Shaping a minibinder for a trypanosomatid NUDIX hydrolase

A phenylalanine stands out on one helix of this binding site, an oily ring in a neighborhood rich in glutamates, arginines and glutamines. The target is a conserved putative NUDIX hydrolase from Trypanosomatidae, possibly a single domain of it, and the binder is a helical protein of 77 residues.

Target sequence: MYRRNVCVIIFNEELRFLACQRIHEDKYQFVQGGIENGDSDILQAAYREVEEEIGLLPQDLKFISEIKPPSGDAREFRYTLHAQANLRRFGYVGQEQRLMLFYAPSSSIARVRVVPPEGSGVQQEFSRVEWMTIEEVIQRCPEEKRHIFVAVSKLALPLAQEYLHAQISA

Starting binder: NRERRRRRRALRQRIMRRMDKFLDQEDPFSDEQMRVLMDVMKRIEAATNEEELRNLKEEFERIQRKFRKLQEEAKKQ

All structures and effects on binding here come from computation, and none has been checked by experiment. Each variant is made from the best design so far, the incumbent, and compared with it. Mutations are always in the binder.

1. Binder Arg68, on helix 3, hydrogen-bonds to the backbone of target Gln124. What does Arg68 to Ser do? Prediction: The mutation is tolerated, and the starting design remains the incumbent. Serine only grazes target Gln123, so the lost hydrogen bond appears to be dispensable.

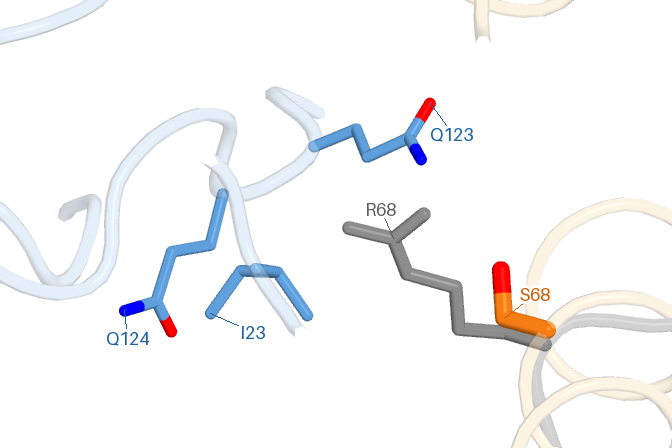
Arg68 to Ser near target Ile23, Gln123 and Gln124, with the old side chain gray, the new one orange and target residues blue. Throughout, dashed lines are the polar contacts of just the one model drawn; some don't hold up in repeat predictions, and the text doesn't count them.

2. Binder Glu72, also on helix 3, rests against target His24. How does Glu72 to Leu fare? Prediction: It is neutral and is not kept. Leucine rests against the same histidine, suggesting that this contact does not need a charge.

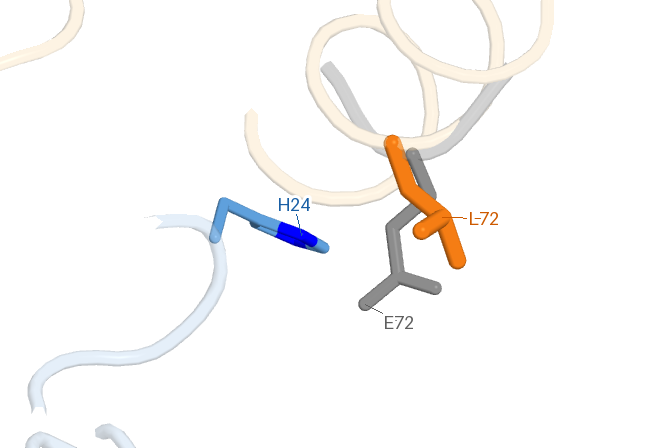
Glu72 to Leu beside target His24.

3. Binder Leu23 (helix 1) and Met34 (helix 2) both pack against target Asn86 and Phe90. The backbone of Leu23 also bonds to Asn86, and Met34 reaches target Arg89, the salt-bridge partner of binder Asp31. In the binder's loop, Glu26 lies near like charges, target Glu25 and Glu144. What follows from Leu23 to Val, Glu26 to Ser, Asp31 to Gln and Met34 to Leu? Prediction: The set is severely damaging and is discarded. The model cannot place the binder reliably, so no single mutation can be blamed.

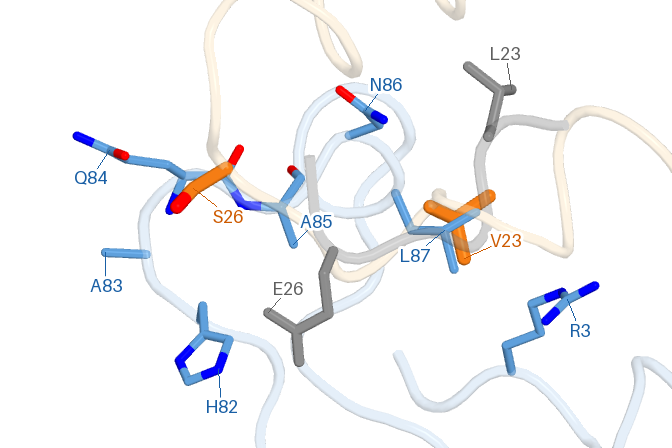
Leu23 to Val and Glu26 to Ser, laid onto the earlier pose, near target Arg3, Gln84, Asn86 and Leu87.

4. Binder Arg17, on helix 1, forms salt bridges with target Glu36 and Glu52 and lies against Glu36 and the like-charged Arg48. Binder Gln25 brushes target Arg22 and Asn86, while binder Gln64 and Arg68 bond to target Gln123 and Gln124, respectively. How do Arg17 to Asn, Gln25 to Tyr, Gln64 to Thr and Arg68 to Asn compare? Prediction: This variant is far inferior by the score and is dropped. Its docking is uncertain. Removing the charge at 17 is a plausible cause, but only one of several.

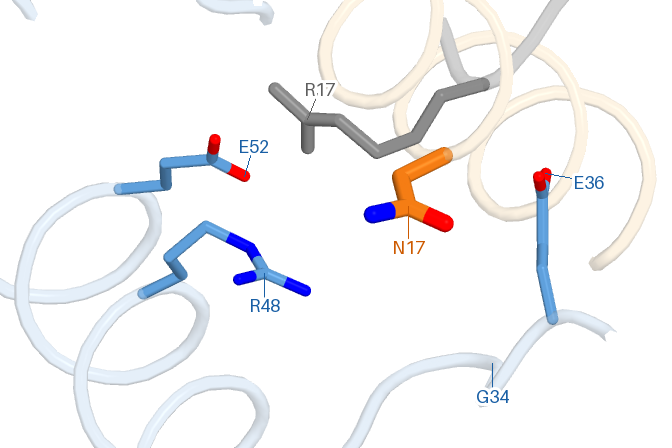
Arg17 to Asn near target Gly34, Glu36, Arg48 and Glu52.

5. What happens with Arg17 to Met alone, at that same spot beside target Glu36, Arg48 and Glu52? Prediction: Computed binding goes down sharply, so arginine stays. Methionine still packs against Glu36 and Arg48 but cannot form the salt bridges, and binder Glu72 slips off target His24. Pairing with the glutamates seems to be worth much more than relieving repulsion from Arg48.

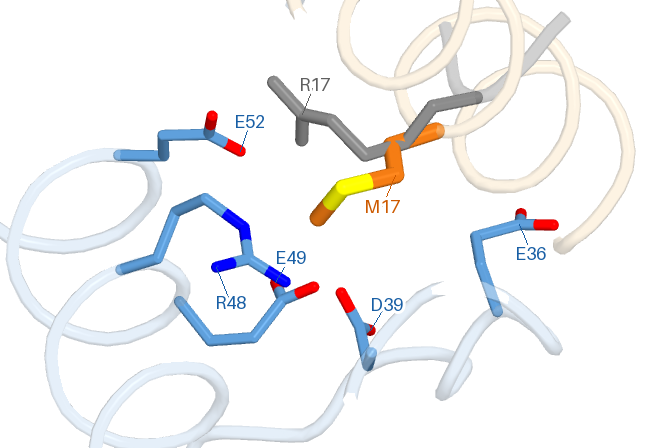
Arg17 to Met among target Glu36, Arg48, Glu49 and Glu52.

6. Binder Met34 lies across target Asn86, Arg89 and Phe90. What is the effect of Met34 to Leu by itself? Prediction: It is deleterious and is not adopted. Leucine keeps Asn86 and Arg89 but misses Phe90, and binder Glu72 again leaves target His24. The longer, unbranched methionine probably reaches the ring more easily.

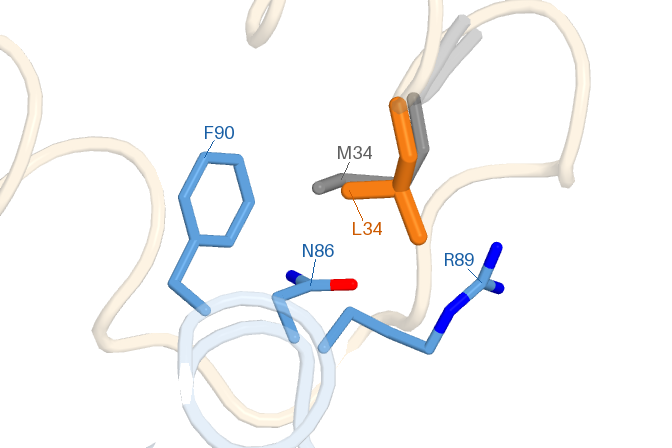
Met34 to Leu beside target Asn86, Arg89 and Phe90.

7. Binder Leu23 touches target Asn86 and Phe90 and bonds to Asn86 through its backbone. Where does Leu23 to Ala lead? Prediction: It is advantageous, and this variant becomes the incumbent. Alanine keeps the backbone bond and nestles against target Leu87 and Phe90. Binder Arg17 gains a salt bridge to target Glu49, and binder Gln13 bonds to the backbone of target Gly38, although packing on target Gly121 and Gln84 is lost. A smaller side chain may let helix 1 settle into a better position.

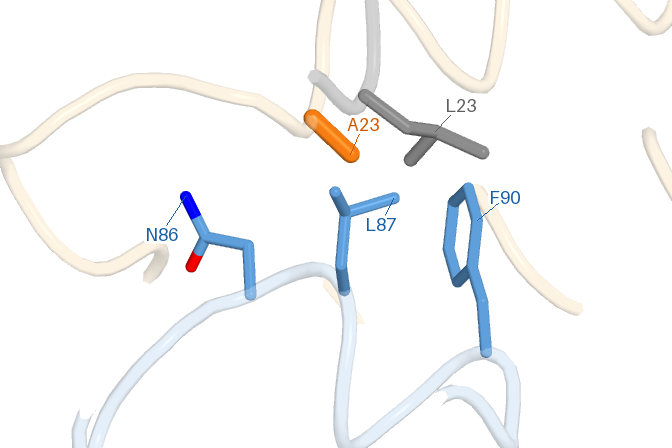
Leu23 to Ala beside target Asn86, Leu87 and Phe90.

8. Binder Asp20 touches target Arg3 and bonds to target Tyr92. Binder Lys21 pairs with target Glu49 and Glu53 and bonds to the backbone of target Gln32. Binder Phe29 packs and backbone-bonds against target Asn86, and binder Glu61 skims target Gly121. What comes of Asp20 to Glu, Lys21 to Met, Phe29 to Ile and Glu61 to Trp? Prediction: The combination underperforms badly in silico and is rejected. Glu20 gains a salt bridge to Arg3, Ile29 holds on to Asn86, and Trp61 finds no lasting partner. Met21 gives up all of lysine's polar bonds, and binder Arg17 loses its bridge to target Glu36. Weaker pairing with the glutamates is the likeliest explanation, though no mutation is isolated.

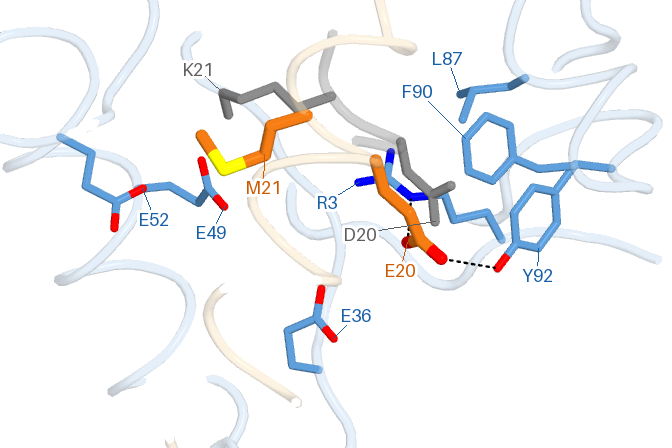
Asp20 to Glu and Lys21 to Met near target Arg3, Glu49, Glu52, Phe90 and Tyr92.

9. In the incumbent, binder Arg18 on helix 1 pairs with target Glu52 and bonds to the backbone of target Gly121. How does Arg18 to Tyr perform? Prediction: It is strongly deleterious, and arginine is retained. No trustworthy complex emerges. A rigid, neutral ring presumably cannot replace a flexible cation that reaches both an acid and a loop backbone.

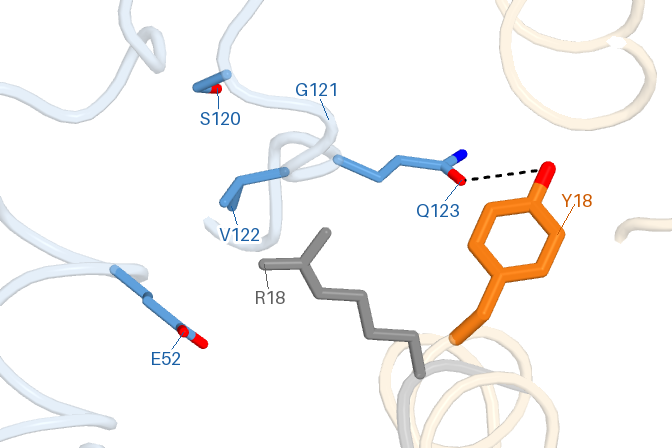
Arg18 to Tyr near target Glu52 and the loop from Ser120 to Gln123.

10. Binder Gln25 brushes target Arg22, Glu25 and Asn86, and binder Asp31 pairs with target Arg89. On helix 3, Arg68 leans on target Gln123, while Gln71 has no stable partner. What do Gln25 to Tyr, Asp31 to Gln, Arg68 to Ser and Gln71 to Thr yield? Prediction: Computed binding falls steeply, and the incumbent stands. The binder's placement is unresolved. Ser68 was tolerated earlier, so suspicion falls more on a bulky Tyr25 or the loss of Asp31's charge, neither tested alone.

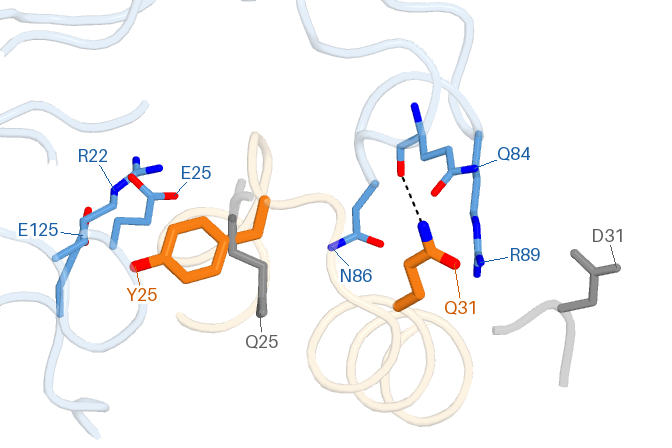
Gln25 to Tyr and Asp31 to Gln near target Arg22, Glu25, Asn86 and Arg89.

11. Binder Arg14 and Met19 lightly touch target Glu36 and Phe90, respectively. In the binder's loop, Glu26 backbone-bonds to target Glu25 despite their like charges, and Pro28 skims target Gln84 and Asn86. What results from Arg14 to Ser, Met19 to His, Glu26 to Asn and Pro28 to Phe? Prediction: The variant is inferior by the score and is set aside. His19 packs on Phe90, and Asn26 bonds to Asn86 and target Gln123, while Ser14 loses touch and Phe28 adds little. Elsewhere, binder Arg18 loses its bridge to target Glu52, which binder Lys21 picks up, and binder Gln13 releases target Gly38. These shifts along helix 1 may outweigh the gains.

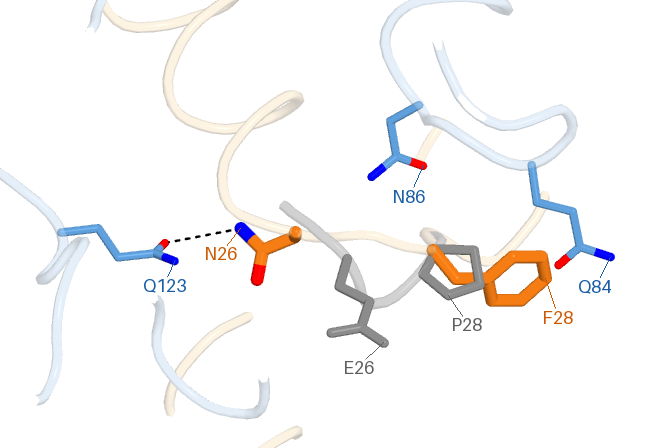
Glu26 to Asn and Pro28 to Phe near target Gln84, Asn86 and Gln123, with the old binder laid onto the new pose.

12. Binder Asp20 sits against target Arg3 and Tyr92. Binder Gln25 makes only glancing contacts, binder Glu26 lies against target Glu25, and Glu45 on helix 2 has no regular partner. What about Asp20 to Glu, Gln25 to Val, Glu26 to His and Glu45 to Arg? Prediction: Together they are beneficial, and all four enter the new incumbent. Glu20 keeps the hydrogen bond to Tyr92, reaches target Leu87 and Phe90, and forms a salt bridge to Arg3 as binder Asp24 loses its own. Val25 packs against target Ile23, Gln123 and Glu125, and binder Lys21 now pairs with Glu125 too. His26 backbone-bonds to target Asn86, while Arg45 stays unengaged. Fuller packing and the removal of an acid beside Glu25 may both help, but the credit belongs to the set.

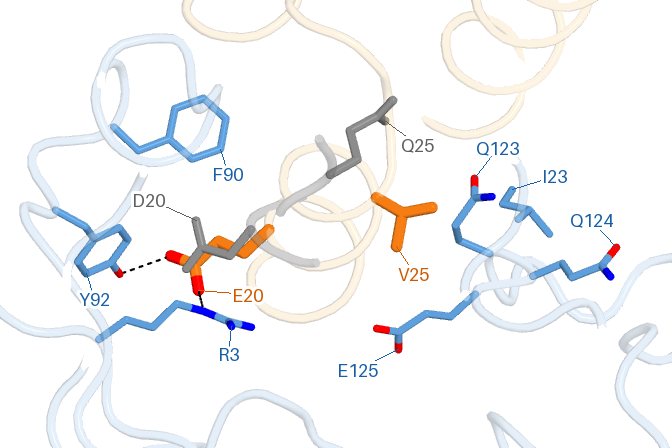
Asp20 to Glu and Gln25 to Val among target Arg3, Ile23, Phe90, Tyr92, Gln123 and Glu125.

13. Binder Arg18 now pairs with target Glu52, bonds to the backbone of target Ser120 and packs on target Val122. What does Arg18 to Tyr do in this setting? Prediction: It is again highly damaging and is discarded. The model finds no dependable arrangement, which supports the idea that arginine's charge and reach matter in both backgrounds.

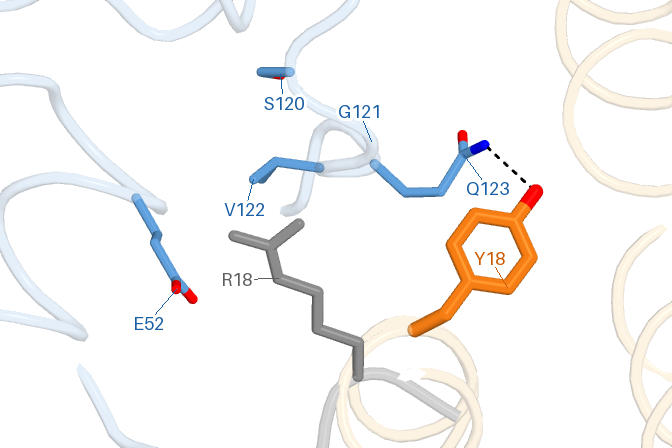
Arg18 to Tyr near target Glu52, Ser120, Gly121 and Val122.

14. Binder Gln13 touches target Asn37 and bonds to the backbone of target Gly38. Binder Arg18 links target Glu52 to the Ser120 loop, binder Met34 covers target Asn86, Arg89 and Phe90, and binder Asp39 has no consistent contact. How do Gln13 to Gly, Arg18 to His, Met34 to Ile and Asp39 to Gln fare? Prediction: Computed binding goes down, and the incumbent is unchanged. Gly13 loses both partners, His18 keeps only a hydrogen bond to Glu52, and Gln39 remains idle. Ile34 misses Phe90, as leucine did, and binder Glu20 leaves that ring too. Any of these losses could contribute.

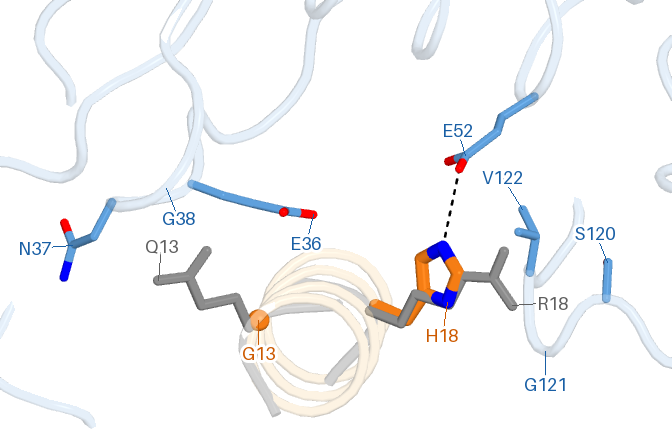
Arg18 to His and Gln13 to Gly near target Asn37, Gly38, Glu52 and Ser120.

15. Binder Arg14 and Met19 still graze target Glu36 and Phe90, binder Arg18 engages target Glu52, Ser120 and Val122, and binder Glu72 bonds to target His24. What follows from Arg14 to Phe, Arg18 to Ala, Met19 to Ala and Glu72 to Pro? Prediction: The variant underperforms in silico and is not kept. Phe14 packs on Val122 and Ala19 still grazes Phe90, but Ala18 forfeits the polar bonds. Pro72 leaves His24 and may distort helix 3. The new hydrophobic contact seems too little to compensate.

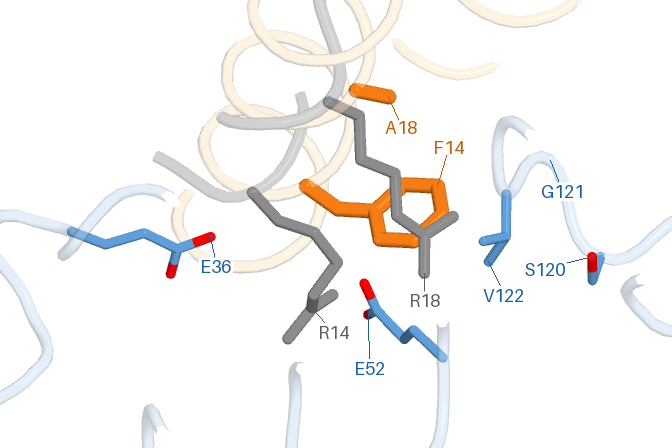
Arg18 to Ala and Arg14 to Phe near target Glu36, Glu52, Ser120 and Val122.

The best design overall is variant 12, which carries Asp20 to Glu, Leu23 to Ala, Gln25 to Val, Glu26 to His and Glu45 to Arg. It is far superior to the start by the score, and its interface is modeled with confidence.

Final binder: NRERRRRRRALRQRIMRRMEKFADVHDPFSDEQMRVLMDVMKRIRAATNEEELRNLKEEFERIQRKFRKLQEEAKKQ

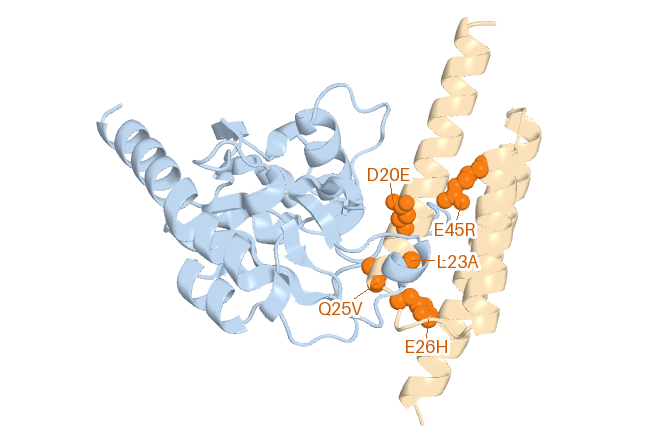
The final complex, with the target pale blue, the binder pale orange and side chains that differ from the start as orange spheres.

Above all, the predictions favor long, positive side chains on binder helix 1, facing target Glu36, Glu49, Glu52, Glu53 and Glu125. Arg17 and Arg18 are supported by single mutations, and Lys21 by its contacts and one combined variant. Around target Phe90, they favor a small alanine at binder position 23 and a flexible methionine at 34, alongside the unvaried Met38 and Met41. Target Asn86 takes hydrogen bonds from the binder's backbone, and target Arg89 pairs with binder Asp31.

Glu20, reaching target Arg3 and Tyr92, a compact hydrophobic Val25, and His26 in place of an acid are favored as a group with Arg45. Binder positions 68 and 72 look more permissive, tolerating serine and leucine in the starting design. The changes to avoid, on these predictions, are removing the positive charges from 17, 18 or 21, putting tyrosine at 18, and using a branched residue at 34 that falls short of Phe90.